Shaping a nanobody against a Bifidobacterium immunity protein

A protein surface that mixes oily patches with acidic groups poses an awkward chemical problem. A binder gains by covering the nonpolar parts, but pays for each charge or backbone group it cuts off from water without supplying a partner. The site considered here, on an Immunity protein 35 domain-containing protein from Bifidobacterium, has just this mixture. None of these binders has been made or assayed, so all structures and binding effects are predictions.

The target sequence is: MDIHEAIKLAEQVYPNMGVFGAAQNDVAWIFGLDFKTAENHPSEVGLPQIAVDKQDGSIHQLTPGTDAFWHYMTPDTEEVPLSSL

The starting nanobody is: QVQLAETGGGLVQPGGARTLSCAASESIEGIIPNGWYRQAPGKPRELVAEIGRTGGANYGDSLKGRFTISRDNAANTVNLQMNNLAPEDTALYYCNAEYYKGYIEFQYWGQGTQVTVSS

Structure prediction before any mutation:
């Protein structure tokens, strides 16, 4: 799936948030989320970071030390500038 | 790309000690190593130790005072002192570094250094 489809899926799961950072690797789109209505960005510490699986569109919270994190946050993960969308 | 280099591995007798060291390559400024993980054959990667920006340390549940993590800010290295090693500590030890950019907490890893405790 492309990044636009992945963003839509992420926003469906987190309807009060938007994508404020993006990255990718061979297996996933990686998004950093923040509250759309917040006066300041980043609005707080500990904002969600998620993976959208490129094969099935499943969404996984990326908490260091979890299996999802080790599976999806690979060393070759590269930033995707949101301005390029 | 960040390159992390682990040193200090090798073969050690039970009850022995080792100090592992990790440094980031000069090609990536501002990236500071902050943790050690290990993976034994057939097991998932597990946390050994991590050290926060203010120097607070956390350790894996089974390591109870045998291991000490420290940071040398002048050398930009993170060290793991391992004492009273046992065969169960045999693993490939990985250093990691975190790099926060654009709402993404990137993770960088070294190739690992093998510590083998003879049984």
């Amino acid at each position: 799936m492309d990044i636009h489809e992945a963003i839509k899926l992420a926003e469906q799961v987190y309807p009060n948030m938007g994508v404020f950072g993006a990255a990718q690797n061979d297996v996933a789109w990686i998004f950093g989320l923040d509250f759309k209505t917040a006066e300041n960005h980043p609005s707080e510490v500990g904002l969600p970071q998620i993976a959208v699986d490129k094969q099935d569109g499943s969404i996984h919270q990326l908490t260091p030390g979890t299996d999802a994190f080790w599976h999806y946050m690979t060393p070759d993960t590269e930033e995707v500038p949101l301005s390029s969308l | 790309q960040v390159q992390l280099a682990e040193t200090g591995g090798g073969l050690v007798q039970p009850g022995g000690a080792r100090t592992l060291s990790c440094a980031a390559s000069e090609s990536i400024e501002g990236i500071i190593p902050n943790g050690w993980y290990r993976q034994a054959p057939g097991k998932p990667r597990e946390l050994v130790a991590e050290i926060g920006r203010t120097g607070g340390a956390n350790y894996g549940d089974s390591l109870k005072g045998r291991f000490t993590i420290s940071r040398d800010n002048a050398a930009n290295t993170v060290n793991l002192q391992m004492n009273n090693l046992a065969p169960e500590d045999t693993a490939l030890y990985y250093c990691n570094a975190e790099y926060y950019k654009g709402y993404i907490e990137f993770q960088y890893w070294g190739q690992g250094t093998q510590v083998t405790v003879s049984s």

Numbering runs sequentially along each chain, without an antibody scheme, and mutations always belong to the binder. The starting design, our first running best, engages mostly through its third binding loop, CDR3. There, Lys101 forms a salt bridge with target Glu79, while the binder's framework residues Tyr37 and Trp109 lean on target Trp70.

Trial 1 makes p.Tyr103Lys in CDR3, and predicted affinity decreases. The tyrosine lies against target Phe20, Gly32, Asp34, Pro42 and Leu47, and hydrogen bonds to Asp34. Lysine could in principle pair with that acid, but it has no ring, and the variant cannot be placed reliably.

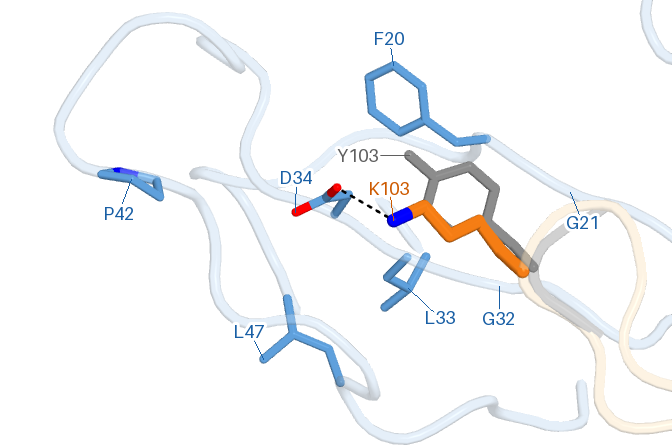
The p.Tyr103Lys site, with the old side chain gray, the new one orange, and target residues including Phe20, Asp34 and Leu47 blue. The close-ups each come from a single predicted structure, whose polar contacts are dashed; some don't hold up in repeat predictions, and the text doesn't count them.

Trial 2, p.Tyr103Ile, gives a poorer predicted binder than the running best. Isoleucine is nonpolar, but offers neither a flat face to target Phe20 nor a hydroxyl to target Asp34. Either loss could matter, though the new geometry is uncertain.

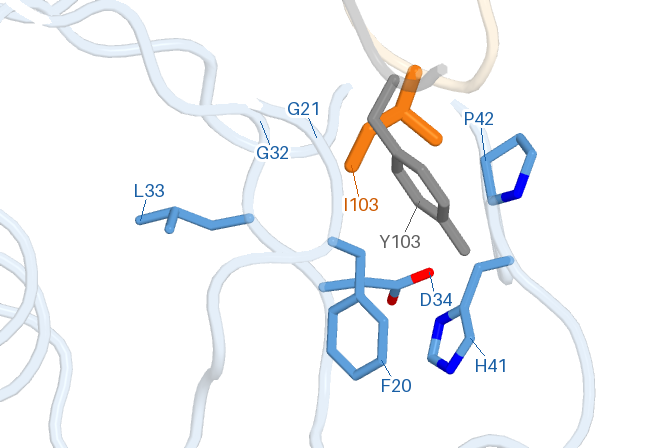
The p.Tyr103Ile mutation near target Phe20, Asp34 and Pro42.

In trial 3, p.Phe106Leu is predicted to diminish binding. This CDR3 phenylalanine rests on target Ala23, Thr77 and Glu79. The smaller leucine may cover that surface less well, although no dependable structure confirms it.

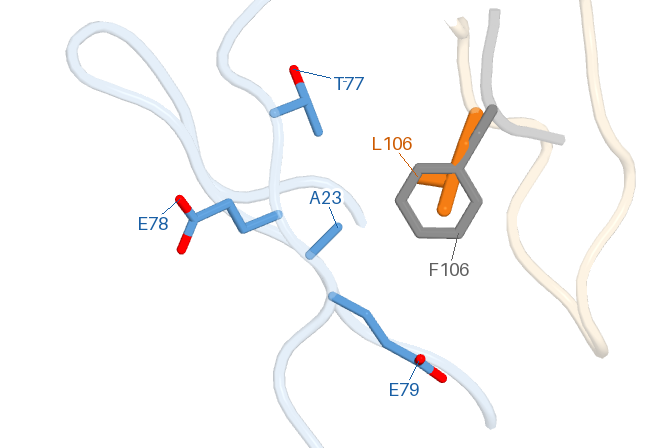
The p.Phe106Leu mutation beside target Ala23, Thr77 and Glu79.

With p.Phe106Val in trial 4, predicted affinity decreases. Valine's contacts are unresolved, but it is shorter still and plausibly cannot span the patch the ring covers.

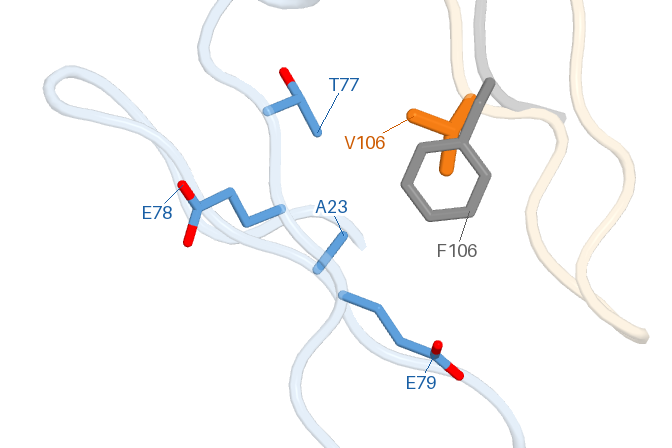
Target Ala23, Thr77 and Glu79 around p.Phe106Val.

Trial 5 introduces p.Tyr103Arg, which is predicted to diminish binding. Arginine has a flat, positive tip that might suit target Asp34, yet no convincing arrangement emerges. Opposite charge seems a poor substitute for tyrosine's fit.

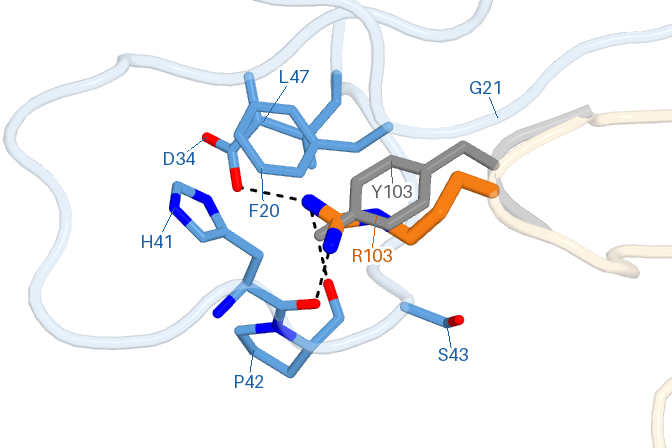
The p.Tyr103Arg mutation with target Phe20, Asp34 and Leu47.

Trial 6, p.Phe106Asn, yields a poorer predicted binder. A small polar amide replaces the ring over target Ala23 and Thr77, and its placement is unclear. Taken with leucine and valine, this suggests that the position needs a broad nonpolar surface.

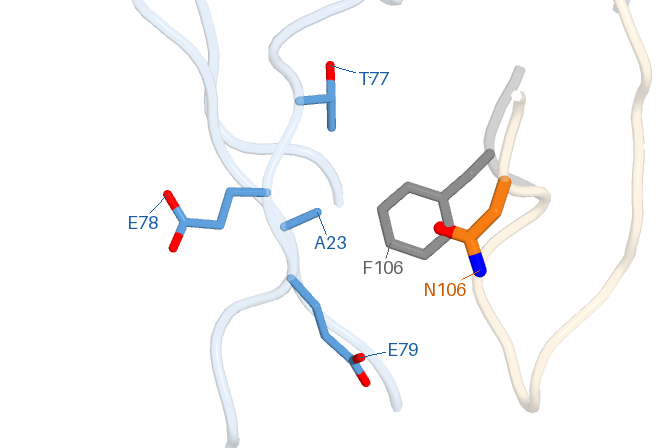
The p.Phe106Asn mutation near target Ala23, Thr77 and Glu79.

Trial 7 makes p.Glu98Tyr in CDR3, and predicted affinity increases. The glutamate has no lasting contact with the target, whereas tyrosine reaches target Pro64 and Phe69, both natural partners for an aromatic ring. Removing a negative charge near an acidic protein may also help. Binder Arg45 and Gln107 gain contact with target Trp70, while binder Ile104 loses target Phe31. This becomes the running best.

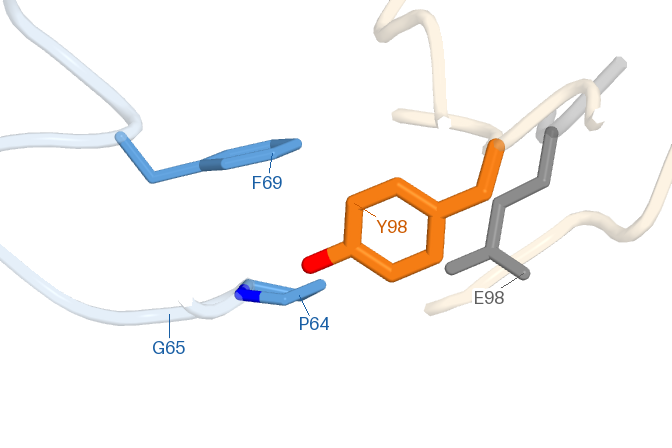
The p.Glu98Tyr mutation beside target Pro64, Gly65 and Phe69.

Trial 8 combines p.Pro33Arg with p.Tyr103Lys, and predicted affinity decreases sharply. Pro33, in the binder's CDR1 loop, has no regular target partner, and neither new side chain can be located with confidence. Losing the tyrosine's packing and hydrogen bond is a likely contributor, given trial 1.

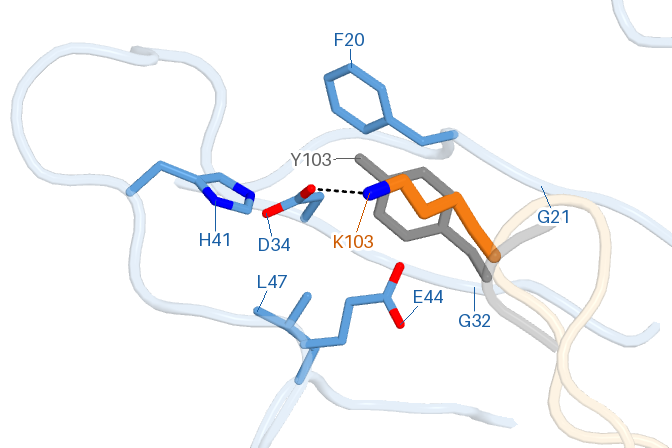
The p.Tyr103Lys mutation among target Phe20, Asp34 and Leu47.

In trial 9, p.Tyr100Leu and p.Gln107Leu together make a poorer predicted binder. Neither residue at CDR3 position 100 engages the target consistently, and Leu107 touches target Phe69 and Trp70 just as glutamine does. Binder Ile104 trades target Ala23 for Phe31. These small shifts do not explain the decline.

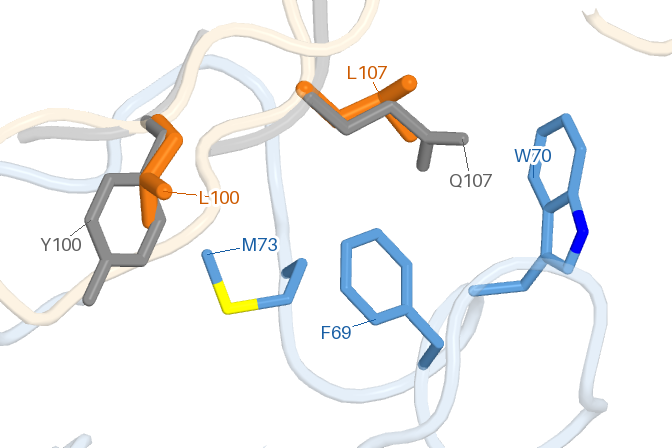
The p.Gln107Leu and p.Tyr100Leu mutations with target Phe69, Trp70 and Met73.

Trial 10 pairs p.Gly102Val with p.Tyr103Val and is predicted to diminish binding greatly. The glycine only grazes target Phe20 and Gly21, but may let CDR3 bend in ways valine resists. Meanwhile, position 103 loses its ring and its hydrogen bond donor for target Asp34. The resulting complex is uncertain, and the two effects cannot be separated.

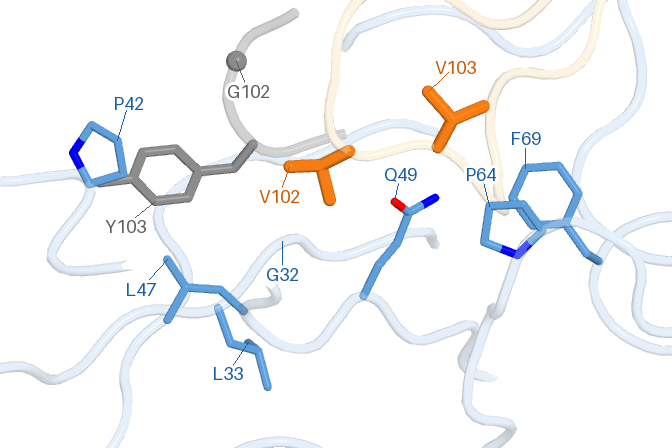
The p.Tyr103Val and p.Gly102Val variant laid onto the earlier design's pose, near target Gly32, Pro42 and Leu47.

Trial 11 pairs p.Gly56Ser with p.Glu105Ile and is predicted to boost binding. In CDR3, Ile105 keeps the backbone hydrogen bond to target Gln49 and adds nonpolar contact with target Pro64 and Phe69, the patch that binder Tyr98 also covers. Binder Asn96 now meets target Trp70. Position 56, in CDR2, has no steady contact before or after, so isoleucine is the likelier cause, though neither is tested alone. Both mutations enter the running best.

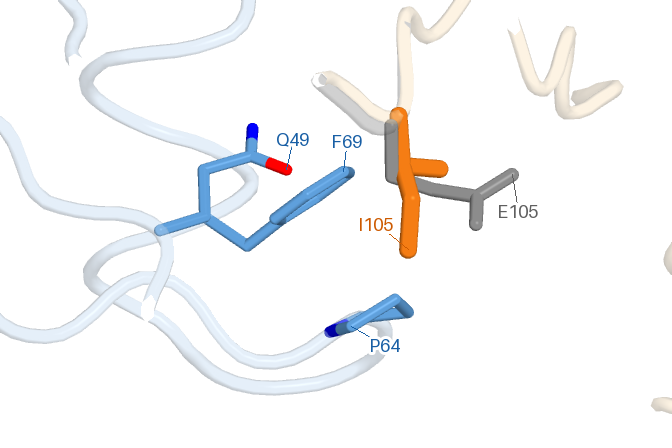
The p.Glu105Ile mutation beside target Gln49, Pro64 and Phe69.

Trial 12, with p.Tyr103Glu and p.Ile105Phe, produces a much poorer predicted binder. Glu103 touches target Phe20 and Gly21, but brings a negative charge close to target Asp34, where tyrosine offers a hydrogen bond. Phe105 retains the backbone bond to target Gln49 yet loses Pro64 and Phe69, perhaps because its shape fits badly. Contacts elsewhere with target Trp70, Thr74 and Pro75 also drop away. Either mutation could be costly.

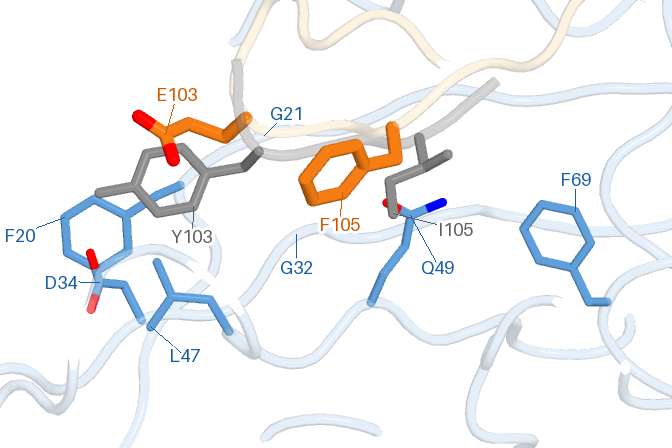
The p.Tyr103Glu and p.Ile105Phe mutations with target Phe20, Asp34, Gln49 and Phe69.

Trial 13 makes p.Pro33Arg alone, and predicted affinity increases. Unlike proline, the long arginine reaches the backbone of target Pro64 and hydrogen bonds to it. Binder Tyr98 gains hydrogen bonds to the target's Gly65 backbone and Trp70, and binder Phe106 picks up target Met73. These gains apparently outweigh binder Asn96 leaving target Trp70 and binder Tyr103 leaving target Gly32 and Pro42. Arg33 joins the running best. The result also points toward the lysine as the trouble in trial 8, although the backgrounds differ.

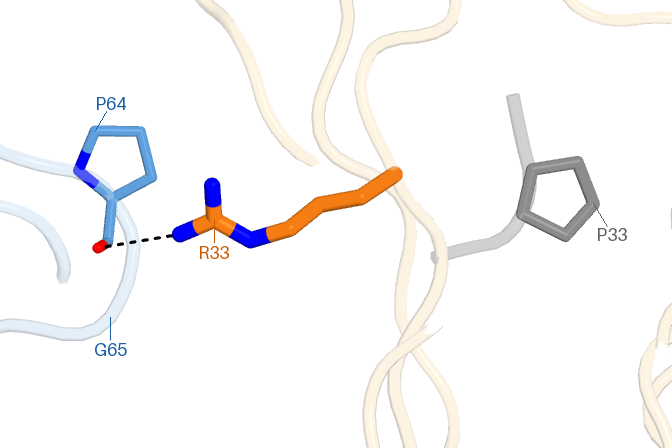
The p.Pro33Arg mutation near target Pro64 and Gly65, with the old binder laid onto the new pose.

In trial 14, p.Tyr98His and p.Ile104Leu are predicted to diminish binding substantially. Histidine still lies against target Pro64 and Phe69 but lacks the hydrogen bonds to Gly65 and Trp70, probably because its reach is shorter. Leu104 keeps target Gly21 and Ala22 while exchanging Ala23 for Phe31 and Gln49. Lost bonds, altered packing or both may be responsible.

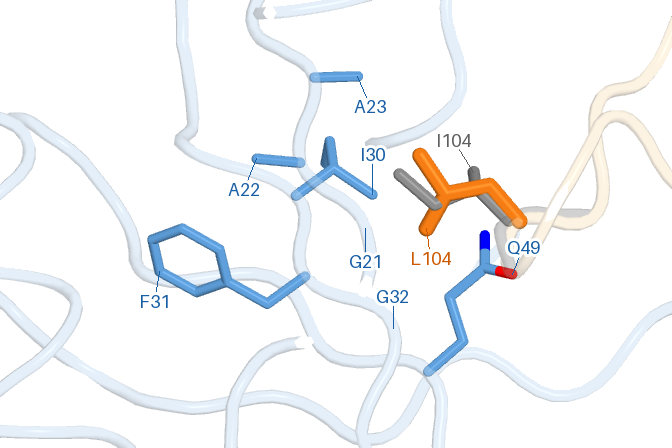
The p.Ile104Leu mutation among target Gly21, Ala22, Ala23, Phe31 and Gln49.

With p.Ile104Gln in trial 15's place still to be considered separately, the pair examined in trial 15 is p.Tyr100Ser and p.Phe106Leu, and predicted affinity decreases steeply. Binder Tyr100 merely brushes target Leu47, whereas binder Phe106 covers target Met73 and Thr77. The new contacts cannot be trusted. Trial 3 makes leucine a suspect, but serine may contribute.

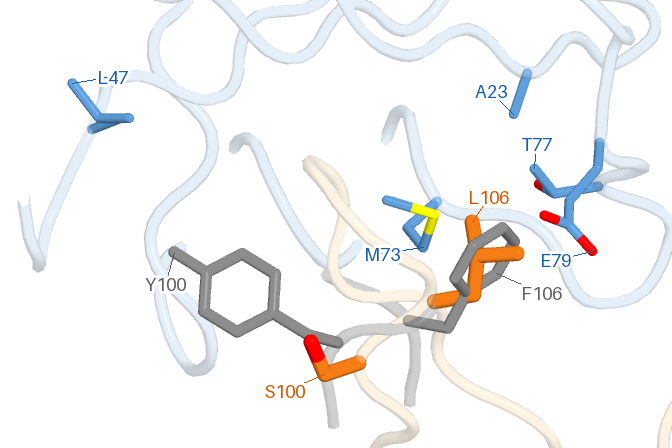
The p.Phe106Leu and p.Tyr100Ser mutations with target Leu47, Met73 and Thr77.

Trial 16, p.Ile104Gln, gives a far poorer predicted binder. Isoleucine sits on target Gly21, Ala22 and Ala23, a strand whose tiny residues leave room for a branched hydrocarbon. Glutamine's position is undetermined, but burying its amide there would probably cost favorable interactions with water.

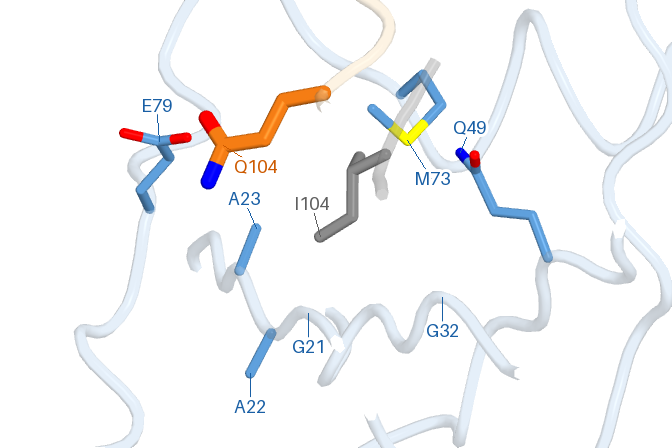
The p.Ile104Gln variant laid onto the earlier design's pose, near target Gly21, Ala22 and Ala23.

The overall best is the design from trial 13, carrying p.Pro33Arg, p.Gly56Ser, p.Glu98Tyr and p.Glu105Ile. It is a far better predicted binder than the start, with a confidently modelled interface.

Its sequence is: QVQLAETGGGLVQPGGARTLSCAASESIEGIIRNGWYRQAPGKPRELVAEIGRTGSANYGDSLKGRFTISRDNAANTVNLQMNNLAPEDTALYYCNAYYYKGYIIFQYWGQGTQVTVSS

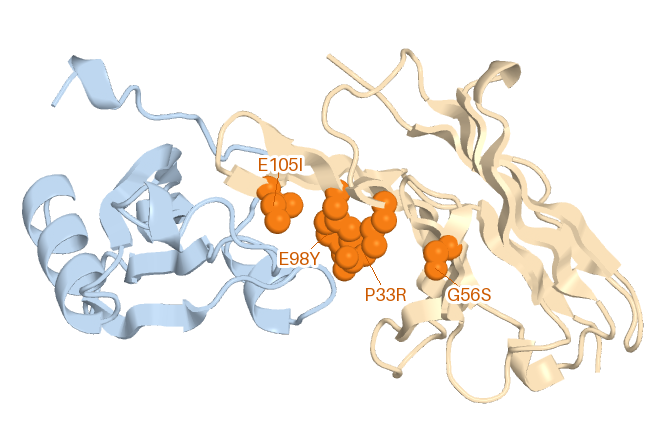
The final complex, with the target pale blue, the binder pale orange, and side chains that differ from the start as orange spheres.

For this target, the predictions favor a CDR3 rich in well-fitted rings and hydrocarbons. Binder Tyr103 belongs against target Phe20, Asp34 and Leu47, binder Ile104 over the target's small strand residues, and binder Phe106 against target Met73 and Thr77. Around target Pro64 and Phe69, the preferred binder residues are Tyr98, which both packs and hydrogen bonds, a branched nonpolar Ile105, and Arg33 reaching to the backbone. The salt bridge from binder Lys101 and the framework contacts with target Trp70 persist, though no trial tests them directly.

The predictions argue against charged or aliphatic replacements at binder position 103, a polar side chain at 104, and smaller ones at 106. They favor keeping those established contacts and adding new ones from side chains that previously had little to hold.